# Shaping a nanobody against a DUF3795 domain-containing protein

The target is a DUF3795 domain-containing protein, or possibly one domain of it. Its site is made of loops and parts of helices, combining an acid-rich stretch with aromatic side chains and a few basic ones.

Target sequence: MEKSDIIDSIACCGLICRLCHLAGDCDGCRNTASKCSNHSDHWGGCYQRKCCRGRGIKGCWECGDFPCDKEMFDVTTHDLKIRACVRCIKEDGPERFVEYVLGNEKNGIRYGFRKDYDGLGSEEEVLRLLRIGKKNQ

Starting nanobody: QVQLVESGGGLVQAGGSLRLSCAASGIIFRELIMAWYRQDPGKQRALVARIFNRGSTDYDDSVKGRFTISRDNAKNTVHLQMNSLKPEDTAVYYCNAFIWDDMTSYWGQGTQVTVSS

This is the structural model for those sequences.
């Protein structure tokens, strides 16, 4: 899987759809093909995608009103991870964000739902895990 | 083992109001995305309103300003306040619970709403 494909799969909400358990059905909601919206169609449409398209922005990391409490930022199982991912993309850029995630995977820090970025106590803890990771000696 | 039980449906005249309720058991309610769907004869169920874990909401355009979804995580209930009802709101309404992890939906048995003109 090429790094550019992973970057292109970043959803408007900051999740990496190519690394998601839904990857069979979704290529990333900001891709031009828009086949990535199967999940959103099941739920009557995703707020973050609709909002970002209406504002003409690529994702919530370009929004001057971030953070908000809508939809994907209000899913208690992983909303801290989602919010932290948006902050990471905003502050460090999407290329660096993906580099963190892929580098952390090599060190045994797993991205998926209810894995190592979920279940932390704060957005700050998620950002620290992204940027620093665990020591792998 | 998961159960969703709807109540509050019935017959009402146009312009009237109904409040639908749904009680959930056998599942961790705070992790659910709760919704109300409607079904017209011969059609697929359609999303009416959806409420996320901490209270953010999404509505079908046809009910915005008239319907309000709410949840009580302490009582494991979700409600649909239906105001300014119209004959076209007549349908069977279903409570739905969705868990993100495995994309599983759970459904109630439905409650009839009939709006007479």
């Amino acid at each position: 899987m090429e790094k550019s494909d992973i970057i292109d799969s970043i959803a408007c909400c900051g999740l990496i759809c190519r690394l998601c358990h839904l990857a069979g059905d979704c290529d990333g909601c900001r891709n031009t093909a828009s086949k990535c919206s199967n999940h959103s169609d099941h739920w009557g449409g995703c707020y973050q995608r609709k909002c970002c398209r209406g504002r003409g922005i690529k994702g919530c990391w370009e929004c001057g009103d971030f953070p908000c409490d809508k939809e994907m930022f209000d899913v208690t199982t992983h909303d801290l991870k989602i919010r932290a991912c948006v902050r990471c993309i905003k502050e460090d850029g999407p290329e660096r964000f993906v580099e963190y995630v892929l580098g952390n995977e090599k060190n045994g820090i797993r991205y998926g739902f209810r894995k190592d970025y979920d279940g932390l106590g704060s957005e700050e803890e998620v950002l620290r895990l992204l940027r620093i990771g665990k020591k792998n000696q | 083992q998961v159960q969703l039980v709807e109540s509050g449906g019935g017959l009402v005249q146009a312009g009237g109001s109904l409040r639908l309720s749904c009680a959930a058991s056998g599942i961790i309610f705070r992790e659910l995305i709760m919704a109300w769907y409607r079904q017209d004869p011969g059609k697929q169920r359609a999303l009416v309103a959806r409420i996320f874990n901490r209270g953010s909401t999404d509505y079908d355009d046809s009910v915005k300003g008239r319907f309000t979804i709410s949840r009580d995580n302490a009582k494991n209930t979700v409600h649909l306040q239906m105001n300014s009802l119209k004959p076209e709101d007549t349908a069977v309404y279903y409570c739905n619970a969705f868990i993100w992890d495995d994309m599983t939906s759970y459904w109630g048995q439905g409650t009839q709403v009939t709006v007479s003109s």

All structures and effects on binding described here come from computation, not from experiment. Residues are numbered sequentially along each chain, not by an antibody scheme. The binder's three recognition loops are called CDR1, CDR2 and CDR3, and the starting design has no reliable placement on the target.

## Polar contacts of CDR1 and CDR2

Problem: What does reversing a charge in CDR2 with D58K do to the starting design?

Solution: D58K is predicted to boost binding and gives the new best design so far. The binder now takes a defined position, with its Lys58 forming a salt bridge to target Glu71 and a hydrogen bond to the backbone of target Gly45. The original aspartate would probably be repelled by that glutamate.

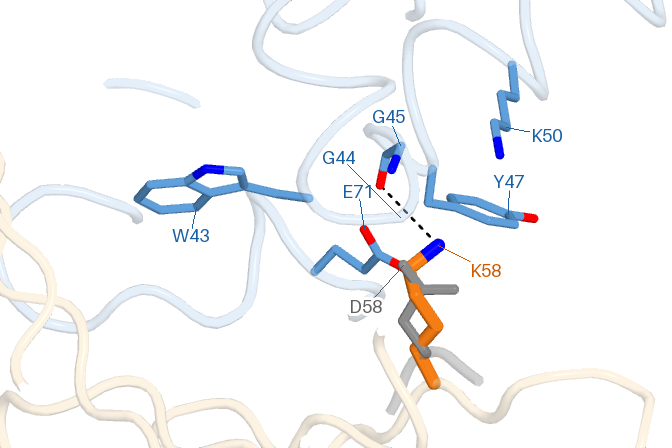
D58K, with the old side chain in gray, the new one in orange and target residues, including Gly45 and Glu71, in blue. Only one of the repeated predictions is pictured each time, with dashes for its possible hydrogen bonds; the text follows the consensus of the predictions, so the two can differ.

Problem: How does E31A, in CDR1, affect the interface?

Solution: Predicted binding is far weaker with E31A, so the glutamate stays. Binder Glu31 rests against target Thr77 and forms a salt bridge with target Arg114. Alanine has neither the reach nor the charge for this, and the variant cannot be placed reliably, suggesting that these contacts anchor the binder.

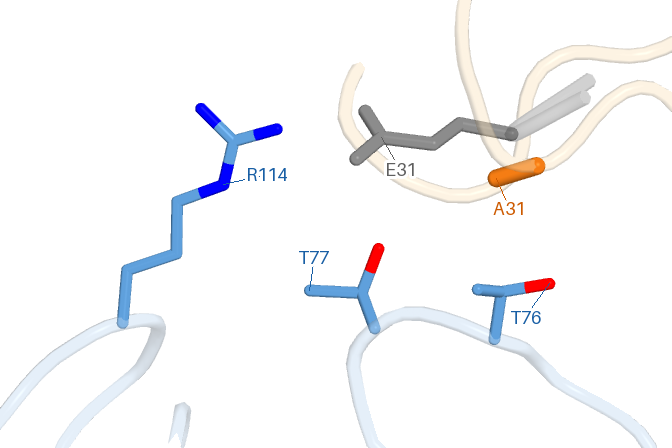
E31A beside target Thr76, Thr77 and Arg114.

Problem: What happens when R50K and F52Y are made together in CDR2?

Solution: The pair scores far below the best design so far and is dropped. Binder Arg50 donates a hydrogen bond to the backbone of target Trp43, while binder Phe52 lies against target Glu71 and Asp74. Although both edits are chemically conservative, no convincing complex remains. Either edit, or both, could be responsible.

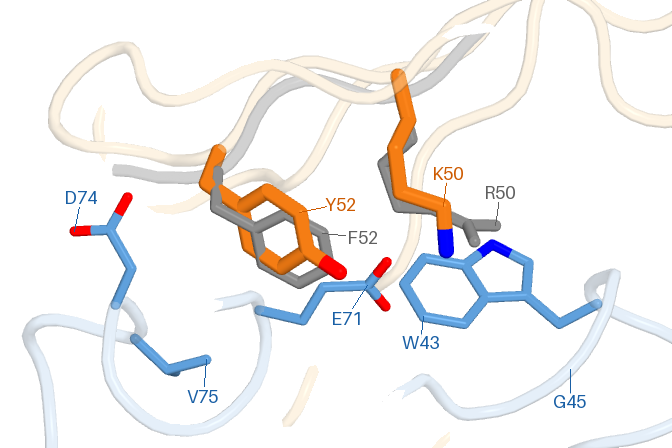
R50K and F52Y with target Trp43, Glu71, Asp74 and Val75.

## CDR3 and the far end of CDR2

Problem: What comes of combining G55H in CDR2 with D101G in CDR3?

Solution: The modelled interface improves, and both edits are carried forward. Binder His55 keeps the backbone hydrogen bond to target Asp74 and adds packing against target Asp69. Next door, binder Ser56 gains contact with target Lys70 and a hydrogen bond to the Asp69 backbone.

Binder position 101 gives up its packing against target Phe113 and Arg114 and its salt bridge to the latter. Its backbone now bonds to target His21, while binder Trp100 loses its own bond to His21 and its contact with Phe113. Fuller CDR2 packing or a more flexible CDR3 may outweigh these losses, but this variant cannot separate them.

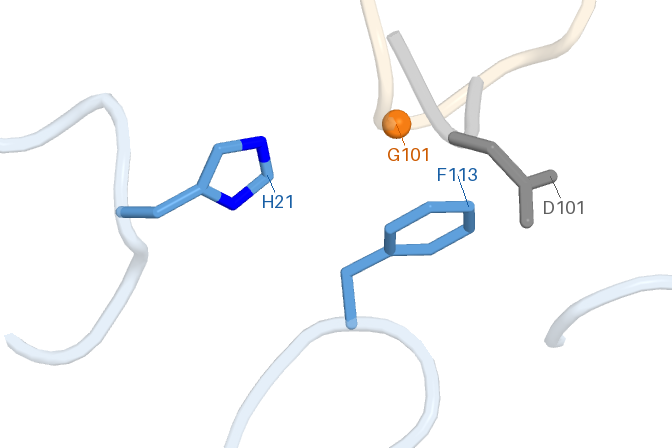
D101G near target His21 and Phe113, with the old binder laid onto the new pose.

Problem: How does the design respond to K58R in CDR2, along with M103R and S105D in CDR3?

Solution: Predicted binding is stronger, and all three edits join the best design so far. Binder Arg58 retains the salt bridge to target Glu71 and hydrogen-bonds to the target backbone at Gly44 as well as Gly45, as arginine's broad, donor-rich tip allows. Binder Arg103 leans on target Leu22, as methionine does, and adds a salt bridge to target Asp25. Binder Asp105 hydrogen-bonds to target His42, where serine has no lasting contact.

Elsewhere, binder Asn53 gains a hydrogen bond to target Thr76, and binder Ser56 loses bonds to target Asp69 and Asp74. Each edit adds a polar interaction, so none can take sole credit.

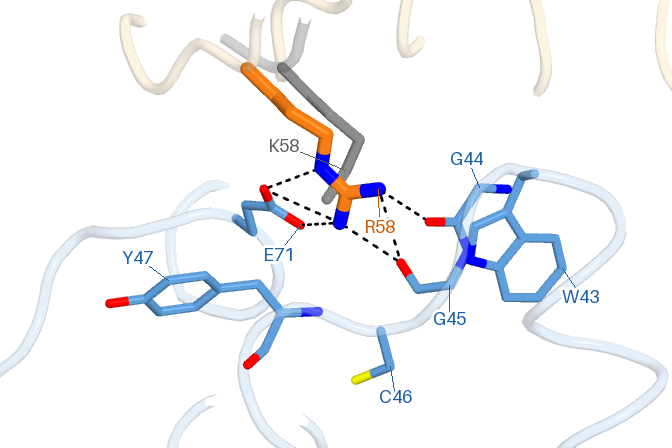
K58R among target Gly44, Gly45 and Glu71.

## Around target Asp74 and the neighboring loops

Problem: What is the effect of placing a hydrophobic side chain in CDR2 with R54L?

Solution: R54L is computed to be unfavorable and is not kept. Binder Arg54 lies along target Asp74 and Thr76 and forms salt bridges with target Asp74 and Asp79. Leucine preserves only the backbone hydrogen bond to Asp74. A new bond from the backbone of binder Arg30 to Thr76 apparently does not repay the lost charge pairing and packing.

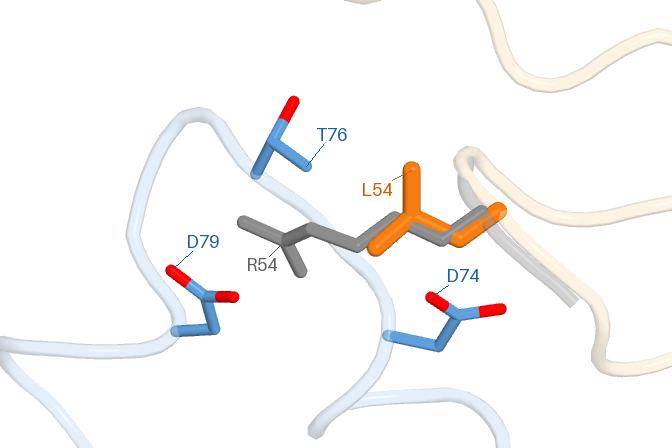
R54L with target Asp74, Thr76 and Asp79.

Problem: What follows from editing all three loops at once with L32A, H55G and G101Y?

Solution: The modelled interface deteriorates sharply, and the edits are discarded. Beforehand, binder Leu32 has no consistent target contact, binder His55 touches target Asp69, and the backbone of binder Gly101 bonds to target His21. The variant has no dependable position on the target, so its contacts cannot show which edit does the damage.

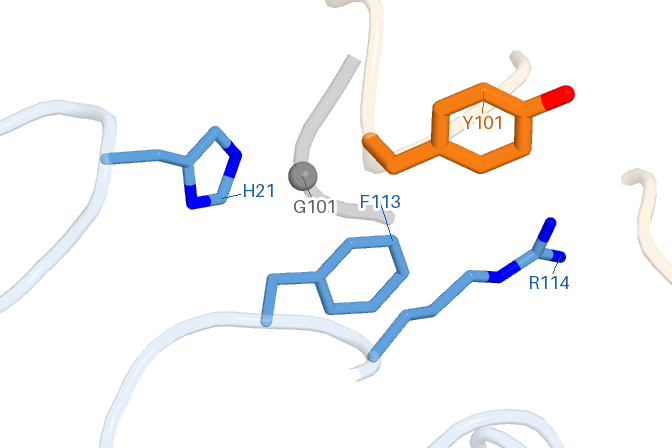
G101Y near target His21, Phe113 and Arg114.

Problem: How does N53H, which exchanges an amide for a ring in CDR2, fare?

Solution: N53H is predicted to diminish binding, so asparagine remains. Both residues sit against target Val75 and Thr76 and make the same hydrogen bonds to target Asp74 and Thr76. The only contact lost is between binder Glu31 and target Thr77. The larger ring may nudge CDR1, but the contacts do not clearly explain the result.

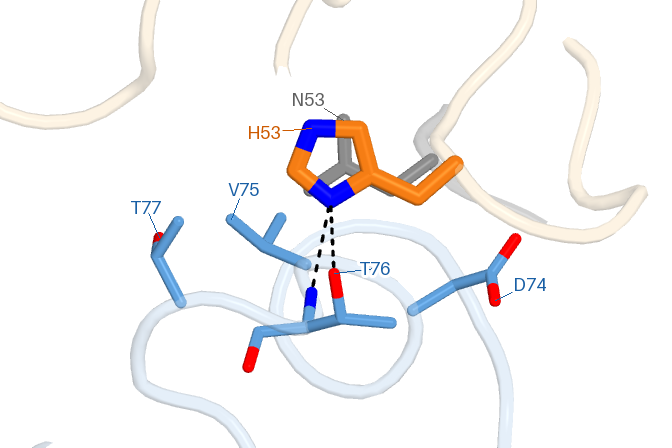
N53H alongside target Asp74, Val75, Thr76 and Thr77.

Problem: What if an arginine moves within CDR2, through R50T and S56R?

Solution: Predicted binding is much weaker, and neither edit is retained. Binder Arg50 packs against target Trp43 and bonds to its backbone. Binder Ser56 nestles against target Lys70 and Asp74, with hydrogen bonds to Asp74 and the backbone of target Glu71. The variant finds no trustworthy binding position, perhaps through losing Arg50, crowding the serine's space, or both.

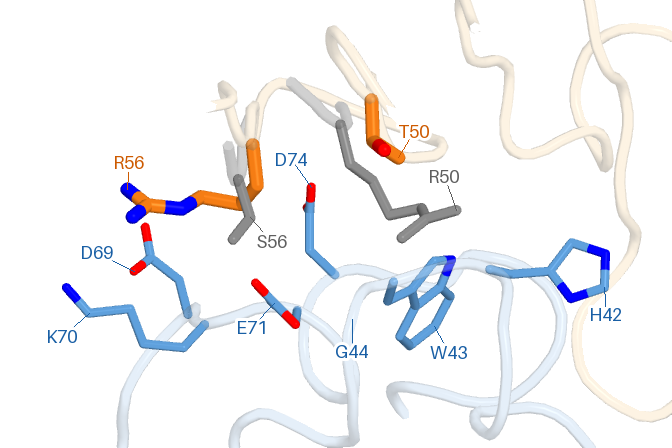
R50T and S56R with target Trp43, Lys70, Glu71 and Asp74.

Problem: What does an aromatic ring do at the end of CDR2, in R58Y?

Solution: R58Y scores below the best design so far and is set aside. Tyrosine only grazes target Glu71, losing arginine's salt bridge there and its hydrogen bonds to target Gly44 and Gly45. Binder His55 gains contact with target Asp74, but position 58 appears to need a positively charged donor.

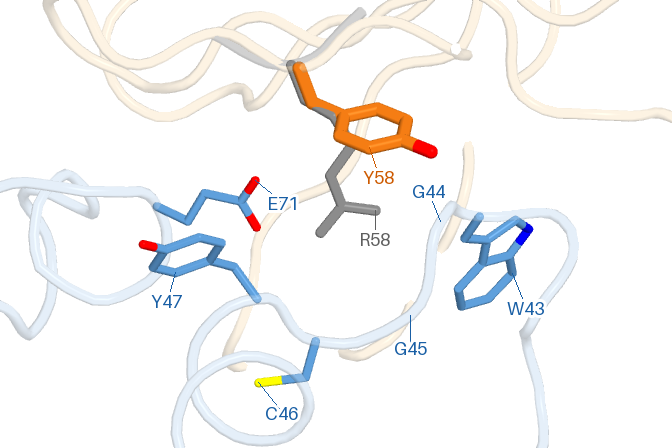
R58Y near target Gly44, Gly45 and Glu71.

Problem: How does the same exchange play out in the middle of CDR2, as R54Y?

Solution: R54Y is computed to be strongly unfavorable, and arginine stays. Tyrosine cannot form the salt bridges to target Asp74 and Asp79, and the binder's placement becomes uncertain. Leucine also lacks the charge yet costs less, so the rigid, bulky ring may be an added burden.

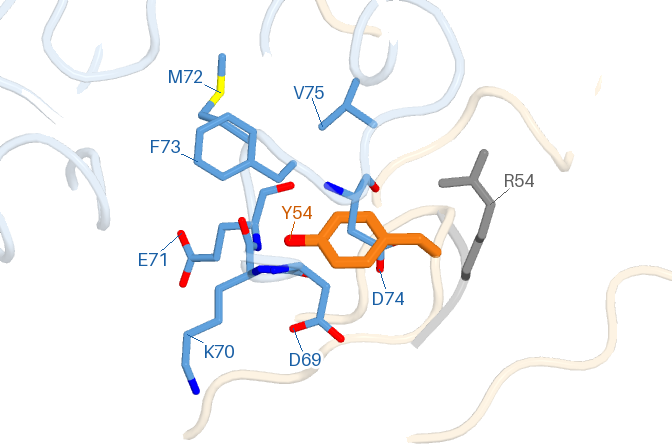
R54Y, with the variant laid onto the earlier design's pose, beside target Asp69 through Val75.

## The rim at CDR1 and CDR3

Problem: What difference does R30K make in CDR1?

Solution: R30K leaves predicted binding essentially unchanged and is not adopted. Arginine and lysine each merely brush target Thr76, which fits a peripheral position where either serves.

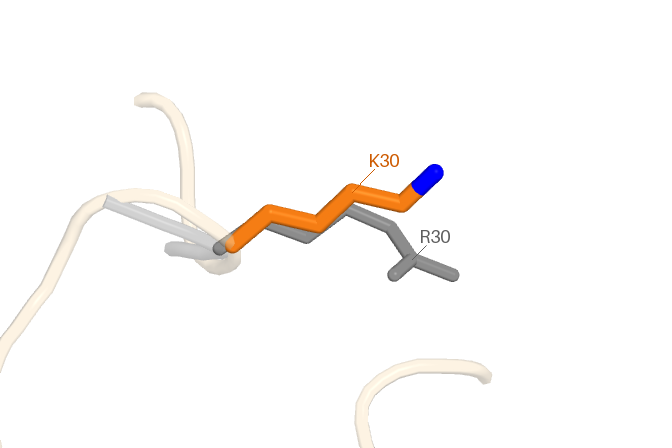
R30K, with no target residue close enough to be drawn.

Problem: What does G101Y do on its own?

Solution: G101Y is predicted to diminish binding, so glycine is kept. Tyrosine preserves the backbone hydrogen bond to target His21 and adds packing against target Thr77 and Phe113, while binder Phe52 gains contact with target Trp43. These gains do not explain the decline; the loop may prefer glycine's backbone freedom. The loss is smaller than with L32A and H55G included, suggesting that at least one of those also contributes there.

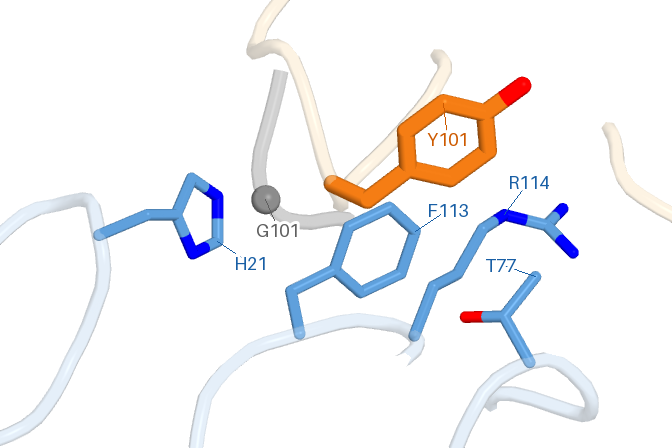
G101Y with target His21, Thr77, Phe113 and Arg114.

## Around target Val75 and Trp43

Problem: What results from pairing F52I with R54K in CDR2?

Solution: The modelled interface deteriorates, and the pair is dropped. Binder Ile52 touches target Glu71, Asp74 and Val75, just as phenylalanine does. Binder Lys54, although positive, loses the salt bridges to target Asp74 and Asp79 and keeps only its backbone bond. Binder Asn53 also loses its packing against Val75 and its bonds to the target backbone.

New contacts appear, linking binder Arg30, Ile33 and Arg50 to target Thr76, Trp43 and Glu71 respectively, but seem not to compensate. Arginine's shape may matter as well as its charge, though neither edit is tested alone.

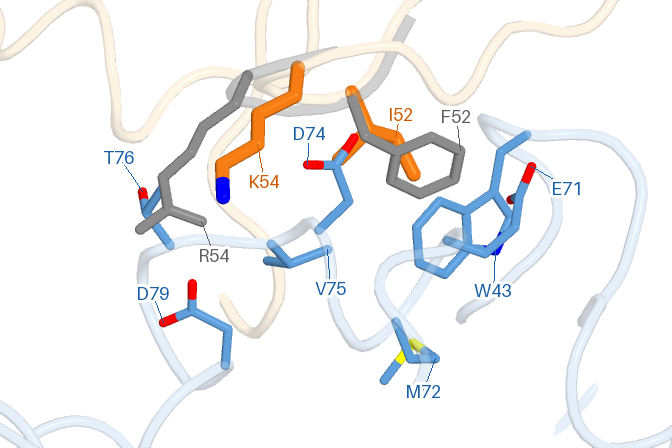
F52I and R54K with target Glu71, Asp74, Val75 and Asp79.

Problem: What does adding a hydroxyl in CDR3 with F98Y change?

Solution: F98Y scores about level with the best design so far, which stays as it is. Tyrosine keeps the contact with target Trp43 and adds hydrogen bonds to target Asn38. Binder Ile33 and Phe52 also reach Trp43, and the backbone of binder Arg30 bonds to target Thr76. The extra contacts bring no clear predicted gain, possibly because the new hydrogen bonds only replace ones to water.

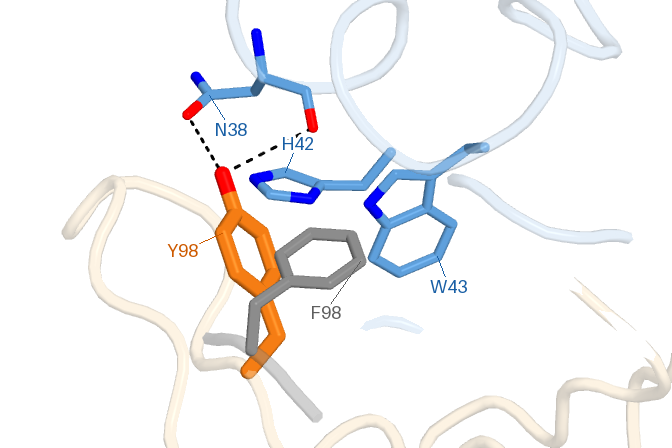
F98Y near target Asn38, His42 and Trp43.

## The interface as a whole

The overall best design carries G55H, D58R, D101G, M103R and S105D. It scores far above the start, and its predicted interface is moderately confident.

Final sequence: QVQLVESGGGLVQAGGSLRLSCAASGIIFRELIMAWYRQDPGKQRALVARIFNRHSTRYDDSVKGRFTISRDNAKNTVHLQMNSLKPEDTAVYYCNAFIWGDRTDYWGQGTQVTVSS

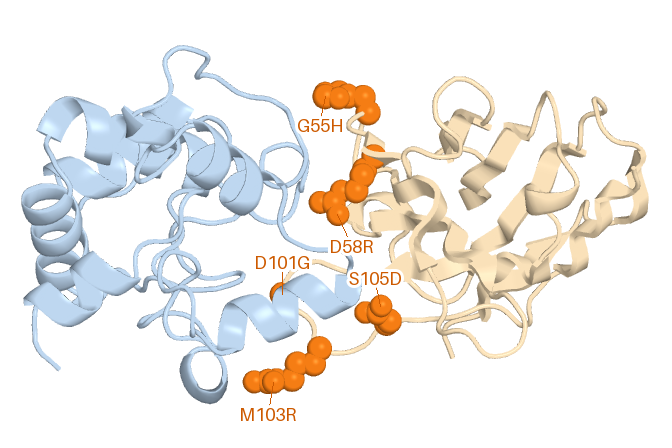
The final complex, with the target in pale blue, the binder in pale orange and side chains that differ from the start as orange spheres.

The predictions favor a binder whose CDR2 meets the target's acidic stretch with positive hydrogen-bond donors: Arg54 for target Asp74 and Asp79, and Arg58 or Lys58 for target Glu71 and the backbone near Gly45. They also favor binder Glu31 opposite target Arg114, a compact Asn53, and glycine over tyrosine at position 101.

Support for binder Arg50, Phe52, His55, Ser56, Arg103 and Asp105 comes from their modelled contacts and from combined edits, so their individual worth is less certain. Binder position 98 accepts phenylalanine or tyrosine against target Trp43. Binder Trp100, never edited, supplies aromatic packing against target Trp43, Met72, Val75 and His78.

The predictions argue against removing the charges at binder positions 31, 54 and 58, and against assuming that a similar side chain is interchangeable or that more contacts make a better design.